# Side-chain requirements of a minibinder for a MarR family regulator

The starting design was a three-helix minibinder of 66 residues, modelled against a largely helical surface of a DNA-binding MarR family transcriptional regulator from Bacillota. All structures and effects on binding described here came from computational assessment of the interface, and none was measured.

Starting design: MTERDRRILLFAKALKELRKAGDPKDAIFMEFMSALYYAARDSDNEEVRKAAEEEHERYVEAIKSQ

Target, possibly one domain of the full protein: MDKNELNEEEMRIWHLWKGSFQSIFGRVVKEMSEHTGLSEGDYAVLDRLVLFGNGSLRQQELADSMDWDKSRLSHHLTRMEKRGLVTRKPLDTDRGVQVIITSAGKSALDEAHPIAAKAIRKYFLDQLTDQDMESITKLAERTKTGNSASSETPPP

The two are predicted to dock like this:
């Protein structure tokens, strides 16, 4: 039996987990949106700018991280700019666009934060066992290292 | 410390292993890092807050090193 492949039971578990995560994060975003007035897209943009960009990210990097095409994100950012949540600055070096969170955007995210934190704890963290977390880790290691034909990197 | 705090620390450890083994730019792993960060920020336990802040810093470094 090949140790670097998921067996049928592991594949079934993984598919159940993906569906469960979509449901869990959907509940978190829905609860946050209902209490704050931020849409799912608003929250996703602001959150990434703060946590991963130190207040700014290139528009293409932001689109890639959200799994959105460039046109979809561009239209959404236009609406966010009209509301004062972000600004965009053209970059000369490679014709890119930088997206920058404003003070109003930071304030809106800060208002959403305690609601999102409570929802994450309720719908996600409190639902996971130690064994669930170990399973996530093992699957991530296998999908990274074992997706090449006949090749496997031993764990450290 | 509370059971919730213990689960946050366990999640931080799991995310550390995911970062070492996975692609930190994958959208689902970025959602996990965000979840860890916000869940830990409001904890009364300083160890919990510090663990999440340290993992966040490492995660941002991993994204930049690509």
């Amino acid at each position: 039996m090949d140790k670097n492949e998921l067996n049928e039971e592991e594949m079934r578990i993984w598919h159940l987990w993906k569906g469960s995560f979509q449901s869990i994060f959907g509940r978190v975003v829905k609860e946050m949106s209902e209490h704050t007035g931020l849409s799912e897209g608003d929250y996703a943009v602001l959150d990434r700018l703060v946590l991963f960009g130190n207040g700014s990210l290139r528009q293409q990097e932001l689109a890639d991280s959200m799994d959105w095409d460039k046109s979809r994100l561009s239209h959404h950012l236009t609406r966010m700019e009209k509301r004062g949540l972000v600004t965009r600055k053209p970059l000369d070096t490679d014709r890119g666009v930088q997206v920058i969170i404003t003070s109003a955007g930071k304030s809106a995210l800060d208002e959403a934060h305690p609601i999102a934190a409570k929802a994450i704890r309720k719908y996600f963290l409190d639902q996971l066992t130690d064994q669930d977390m170990e399973s996530i880790t093992k699957l991530a290691e296998r999908t990274k290292t074992g997706n090449s034909a006949s090749s496997e990197t031993p764990p450290p | 410390m509370t059971e919730r705090d213990r689960r946050i620390l366990l999640f931080a450890k799991a995310l550390k292993e995911l970062r070492k083994a996975g692609d930190p730019k994958d959208a689902i792993f970025m959602e996990f890092m965000s979840a860890l960060y916000y869940a830990a920020r409001d904890s009364d336990n300083e160890e919990v807050r510090k663990a999440a802040e340290e993992e966040h810093e490492r995660y941002v470094e991993a994204i930049k090193s690509q």

Binder helix 1 laid I8, L10 and F11 against a hydrophobic patch formed by target F124, L125 and M133. Helix 2 ran across target F21 and F25 and made polar contacts with target D47 and R48. Helix 3 rested on target L51 and F52. Each variant was made from, and compared with, the best design at that point, termed the reference. Below, residues belong to the binder unless assigned to the target.

## Helix 1 and the start of helix 2

The double mutation L10A and S43T ranked worse than the starting design. L10, in helix 1, had packed against target D130 and M133, whereas the loop residue S43 only grazed target R121. The variant could not be placed on the target with confidence. Loss of the leucine's hydrophobic bulk was a plausible cause, although the mutations were not tested separately.

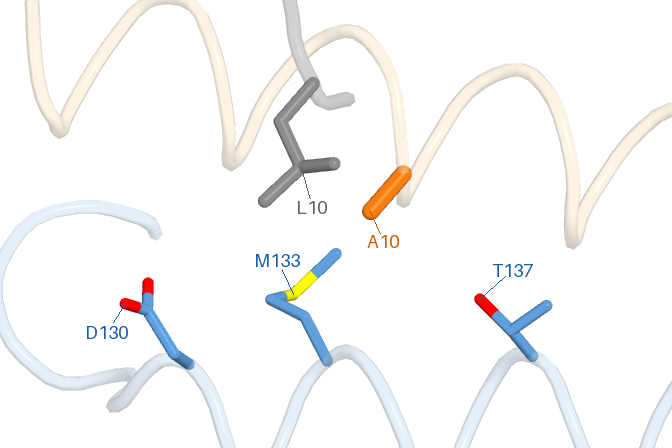
L10A beside target D130, M133 and T137, with the old side chain in gray, the new one in orange and target residues in blue. The close-ups each come from a single predicted structure, whose polar contacts are dashed; the text counts only contacts that most of the models share.

F29L, in helix 2, ranked better and became the reference. The phenylalanine had made no consistent contact with the target, and the leucine only brushed target W14. A smaller hydrophobic side chain may have been easier to accommodate, but so light a contact did not explain the gain.

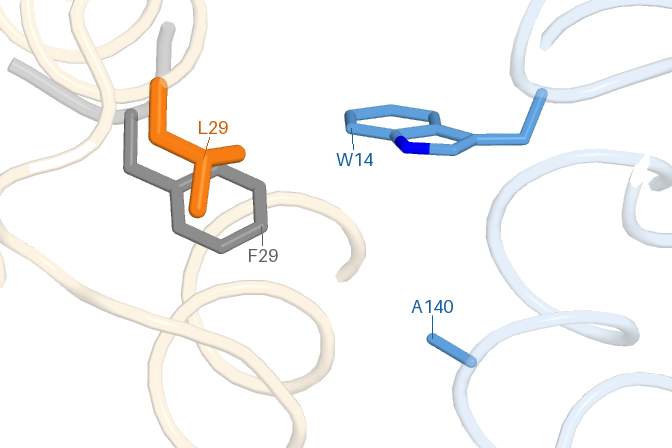
F29L with target W14 and A140.

At the adjacent position, I28D ranked far worse. The isoleucine had lain against target K18 and Q22, and no reliable binding mode emerged with aspartate. Although a nearby lysine might seem to invite an acid, lysine and glutamine also offer hydrocarbon stems, which probably suited a nonpolar partner better.

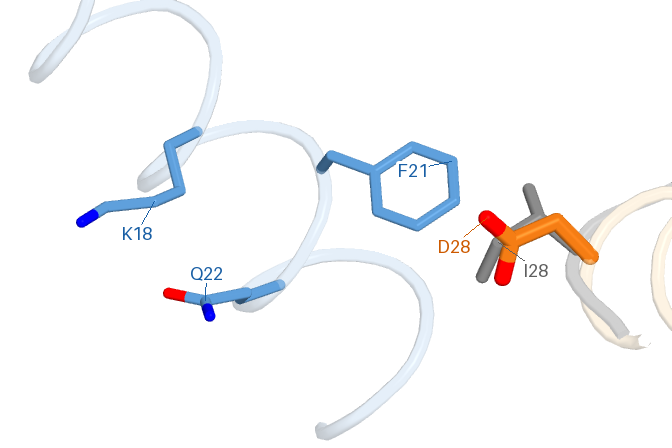
I28D with target K18, F21 and Q22.

A14G, in helix 1, ranked worse. Alanine had made glancing contact with target I136, T137 and A140, and glycine kept only the touch on T137. Besides removing a methyl group from the interface, the mutation may have loosened the helix, since glycine favors a flexible backbone.

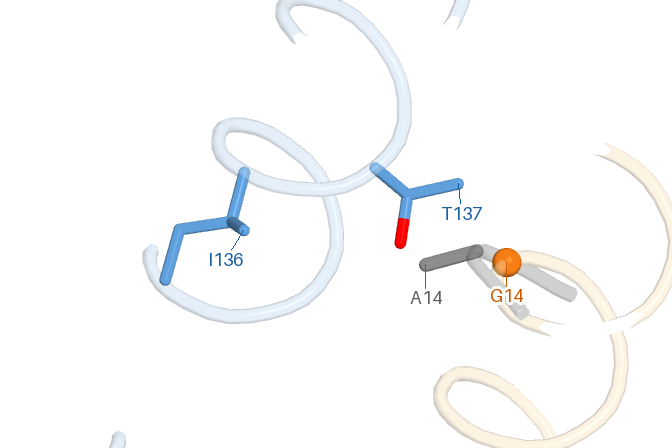
A14G with target I136 and T137.

The charge reversal R7E produced a far worse ranking. From helix 1, arginine had hydrogen-bonded to the backbone of target L125, D126 and L128, where a target helix gives way to a loop. Glutamate cannot donate hydrogen bonds to backbone carbonyls, which may explain why the variant had no dependable placement.

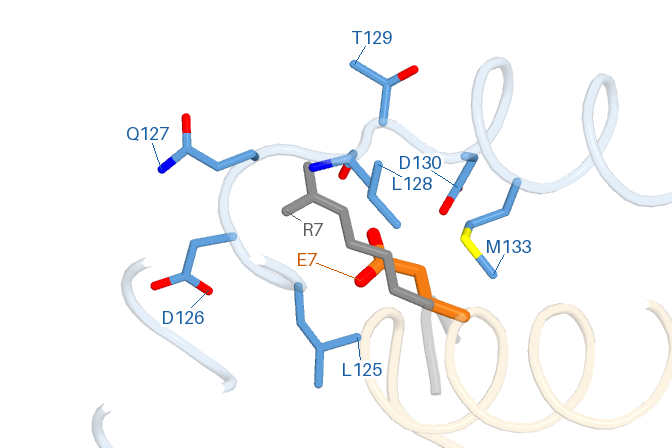
R7E with the target segment from L125 to D130, and target M133.

## The aromatic face and the surroundings of target R48

Together, E31D and R58Q ranked far better, and both joined F29L in the reference. In helix 2, E31 had packed on target F25 and formed a salt bridge with target R48. Aspartate kept these interactions and also met target F21. Elsewhere, A27 gained a backbone hydrogen bond to target R48 and packing on target M66, while Y38 reached target Y43. Position 58, in helix 3, had no persistent target contact before or after. The shorter acid, perhaps letting helix 2 sit closer, was thus the likelier contributor, but no variant isolated it.

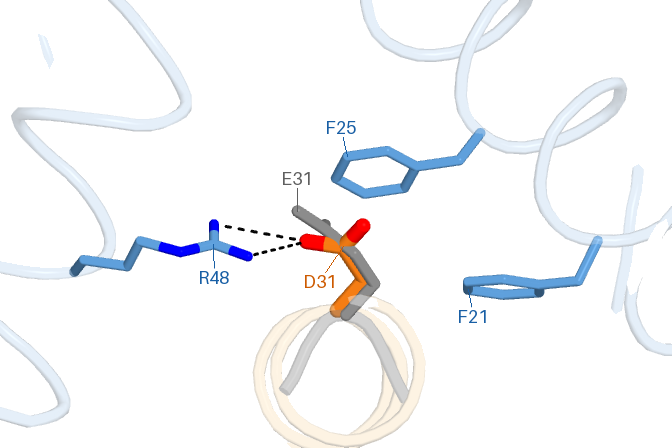
E31D with target F21, F25 and R48.

F11D ranked far worse than this new reference. The helix 1 phenylalanine had covered target F124 and L125, whereas aspartate held no stable contact, and the binder shifted. I8, L10 and L18 lost their packing on target L125, M133 and W14, respectively. New contacts, including a salt bridge from D26 to target K144, did not compensate. The hydrophobic patch appeared to tolerate charge poorly.

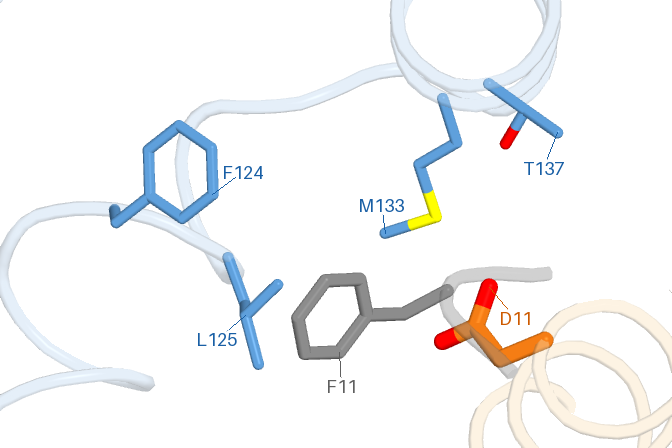
F11D with target F124, L125, M133 and T137.

D31Q also ranked far worse. Aspartate had paired with target R48 while lying against target F21 and F25, but the glutamine variant yielded no convincing complex. Glutamine is both longer and neutral, so it probably sacrificed the close fit as well as the salt bridge.

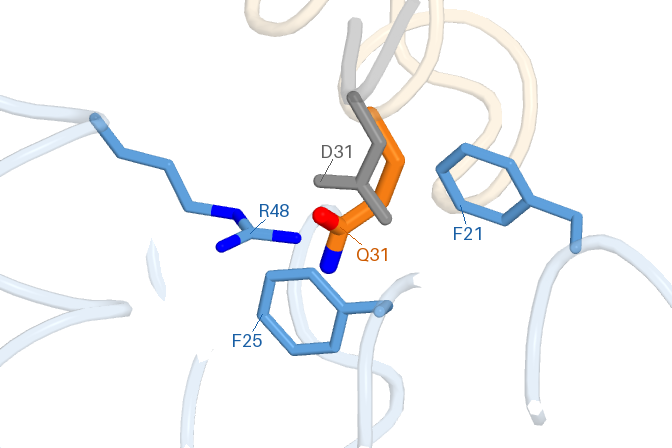
D31Q with target F21, F25 and R48.

D31T likewise ranked far worse, leaving the binder's position uncertain. Threonine is close to aspartate in size, but is branched near the backbone and cannot form a salt bridge with target R48. Taken with the glutamine result, this suggested that shortness alone was insufficient and that the negative charge mattered.

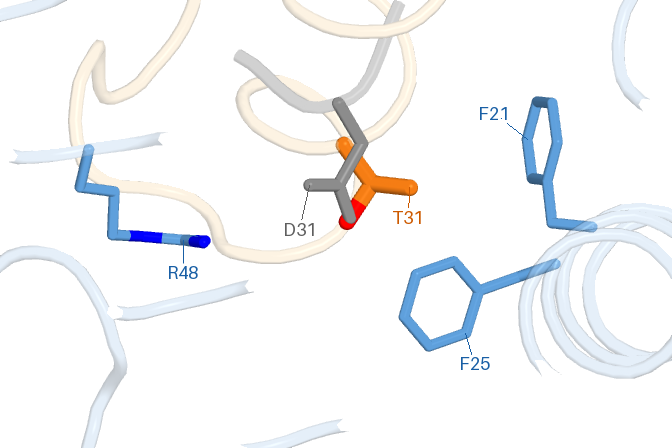
D31T with target F21, F25 and R48.

With I8Y in helix 1, the design ranked worse. Tyrosine preserved the isoleucine's packing on target L125 and added target R121, but farther along the helix L18 lost contact with target W14. The larger ring may have nudged the helix, gaining contact at one end at the expense of the other.

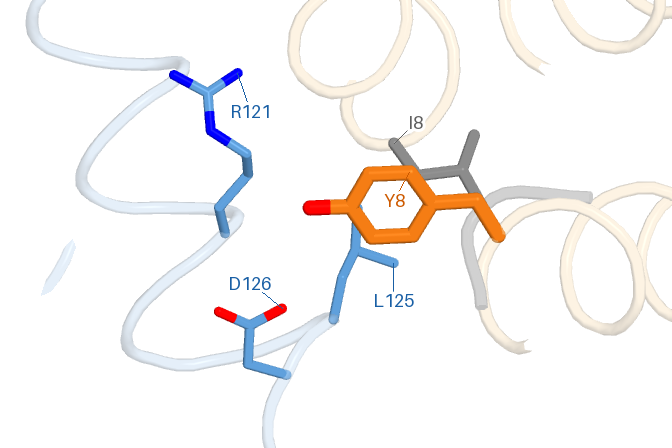
I8Y with target R121, L125 and D126.

## Packing by helices 2 and 3

Y59V, in helix 3, ranked far worse. The tyrosine had packed on target F52, and with valine the complex could not be modelled reliably. A short, branched side chain probably could not reach across to the target ring, and valine is also a relatively poor helix former.

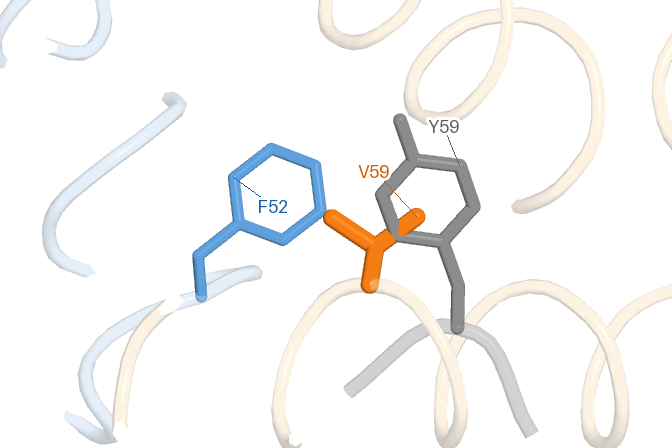
Y59V with target F52.

A far worse ranking also followed A27E, at the start of helix 2. Alanine had packed on target M66 and made a backbone hydrogen bond to target R48. Glutamate kept the packing but lost the hydrogen bond and brought its charge close to target D67. Meanwhile, Y38 exchanged packing on target Y43 for target L51. Charge repulsion and added bulk were both plausible causes.

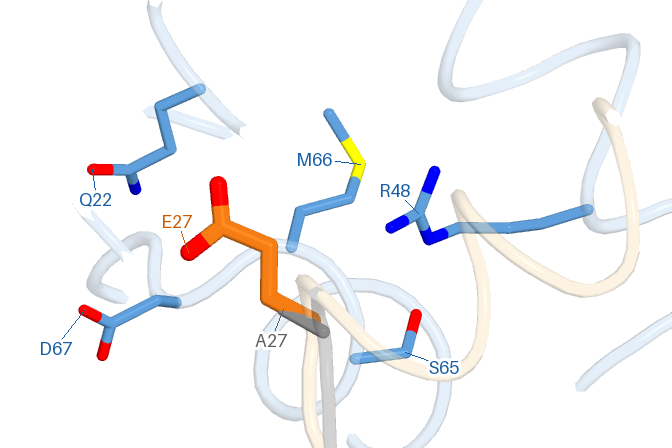
A27E with target R48, M66 and D67.

F32A, in helix 2, ranked better and was carried into the reference. Phenylalanine had contacted target W17, F21 and F124, of which alanine retained W17 and F21. Y38 also lost packing on target Y43 and D47, and A39 lost its backbone hydrogen bond to target R121. These losses did not account for an improvement, although the ring may have crowded the target's aromatic residues.

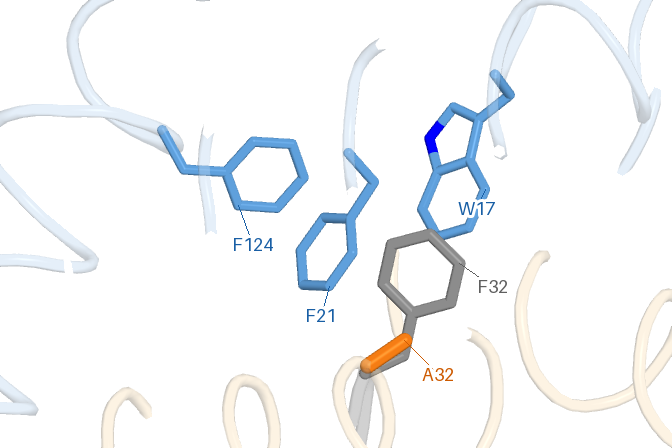
F32A with target W17, F21 and F124.

Y59F left the ranking essentially unchanged, and the reference kept its tyrosine. Both residues packed on target F52. Set beside the valine result, this implied that the aromatic ring supplied the useful contact and that the hydroxyl added little.

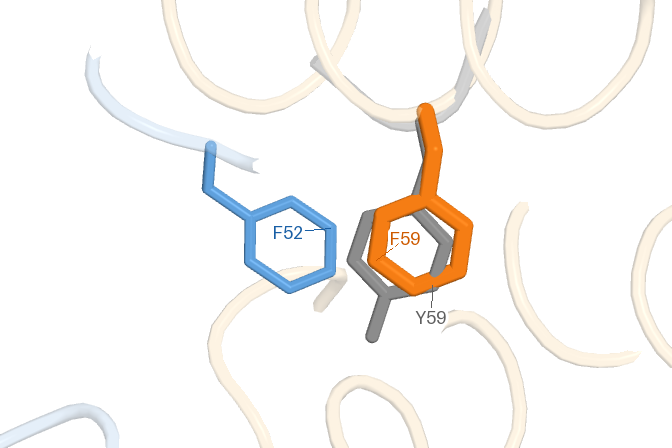
Y59F with target F52.

## The polar site at target D47 and the hydrophobic surfaces

The combination of Y38R and H56Y ranked far worse. In helix 2, Y38 had hydrogen-bonded to target D47 and H113 and packed on target L51 and H113. Arginine kept these partners, now forming a salt bridge with the aspartate, and added target A117. In helix 3, Y56 reproduced the histidine's packing on target L51 and its hydrogen bond to that residue's backbone. D42 gained a salt bridge with target R121, while V60 lost contact with target F52. The contacts offered no clear explanation, and neither mutation could be blamed alone.

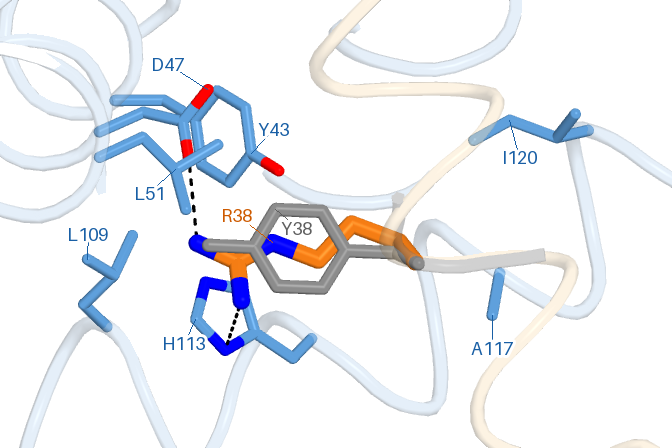
Y38R with target D47, L51, H113 and A117.

L10M paired with A35E also ranked far worse, with no trustworthy arrangement of the complex. In the reference, L10 lay against target M133, I136, T137 and A140, and A35, in helix 2, against target F21 and I120. Methionine preserves hydrophobic character, whereas glutamate would push a larger, charged group into a nonpolar site. A35E was therefore the more suspect change, although it was not tested alone.

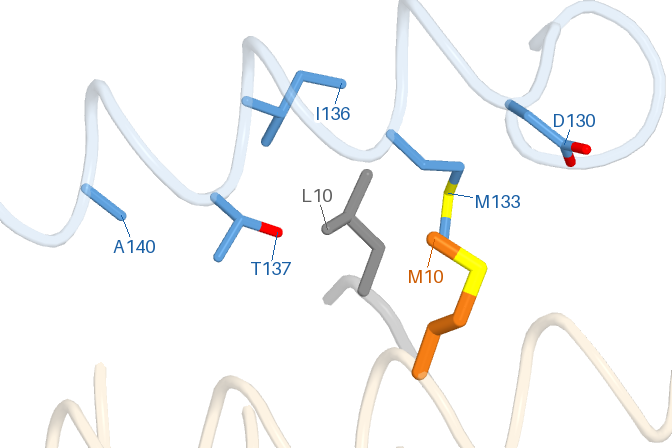
L10M with target M133, I136, T137 and A140.

The I28F variant ranked worse. Phenylalanine maintained the isoleucine's packing on target K18 and F21 but not on target Q22, and the salt bridge between the loop residue D26 and target K18 disappeared. Together with the larger penalty for aspartate, this suggested a site that preferred a nonpolar side chain of moderate size.

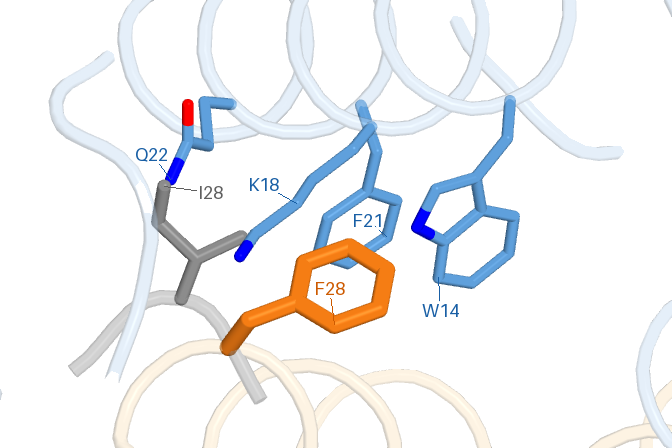
I28F with target K18, F21 and Q22.

F11R ranked far worse. Phenylalanine had rested against target W17 and F124 in the reference, and the arginine variant found no well-defined seat. Since charges of either sign had now fared badly here, the position appeared to depend on hydrophobic packing.

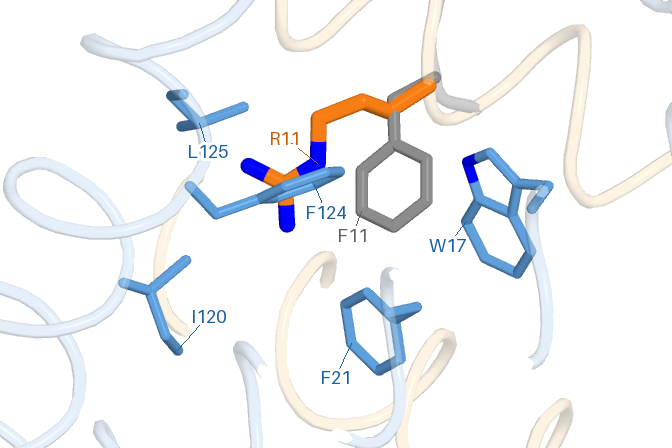
F11R laid onto the earlier design's pose, with target W17, F21, I120, F124 and L125.

Introducing Y38K gave a far worse ranking. Lysine formed a salt bridge with target D47, hydrogen-bonded to target Y43 and packed on target Y43, H113 and I120. It gave up the tyrosine's hydrogen bond to target H113 and packing on target L51. As may also have been true of arginine, the ion pair probably did not repay the cost of losing a rigid ring and partly shielding a charge from water.

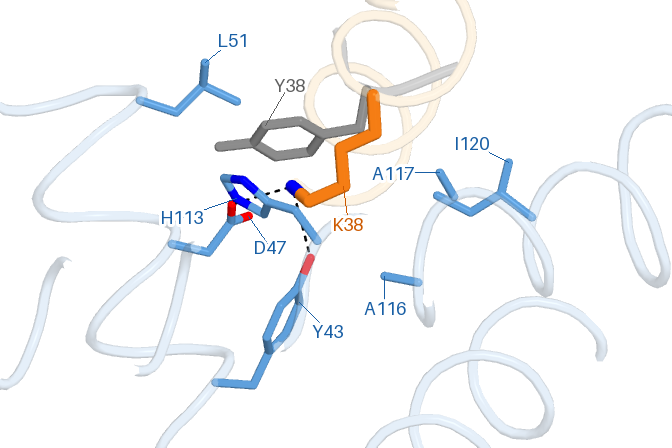
Y38K with target Y43, D47, L51, H113 and I120.

## The interface as a whole

The best design carried F29L, E31D, F32A and R58Q. It ranked far better than the starting design, and its interface was predicted with confidence.

Final design: MTERDRRILLFAKALKELRKAGDPKDAILMDAMSALYYAARDSDNEEVRKAAEEEHEQYVEAIKSQ

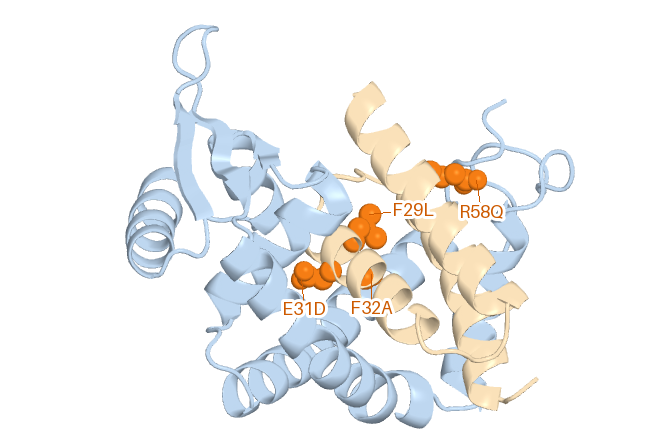
The final complex, with the target in pale blue, the binder in pale orange and side chains that differ from the start as orange spheres.

On helix 1, the predictions favored arginine at position 7 to bond with the target backbone at L125 and L128, and a hydrophobic ring at 11 against target W17 and F124. Isoleucine at 8, alanine at 14 and probably leucine at 10 supported this face. On helix 2, they favored a short acid at 31 to pair with target R48, medium-sized aliphatic residues at 28 and 29, and tyrosine at 38 beside target D47 and H113. Alanine was preferred at 27, 32 and, less certainly, 35. On helix 3, either tyrosine or phenylalanine at 59 served to cover target F52.

The predictions disfavored charge at 11, acids at 7, 27 and 28, neutral replacements at 31 and a basic residue at 38, even when it formed a salt bridge. Aromatic rings were best kept at 11, 38 and 59, whereas at 8, 28, 29 and 32 they ranked below smaller nonpolar side chains.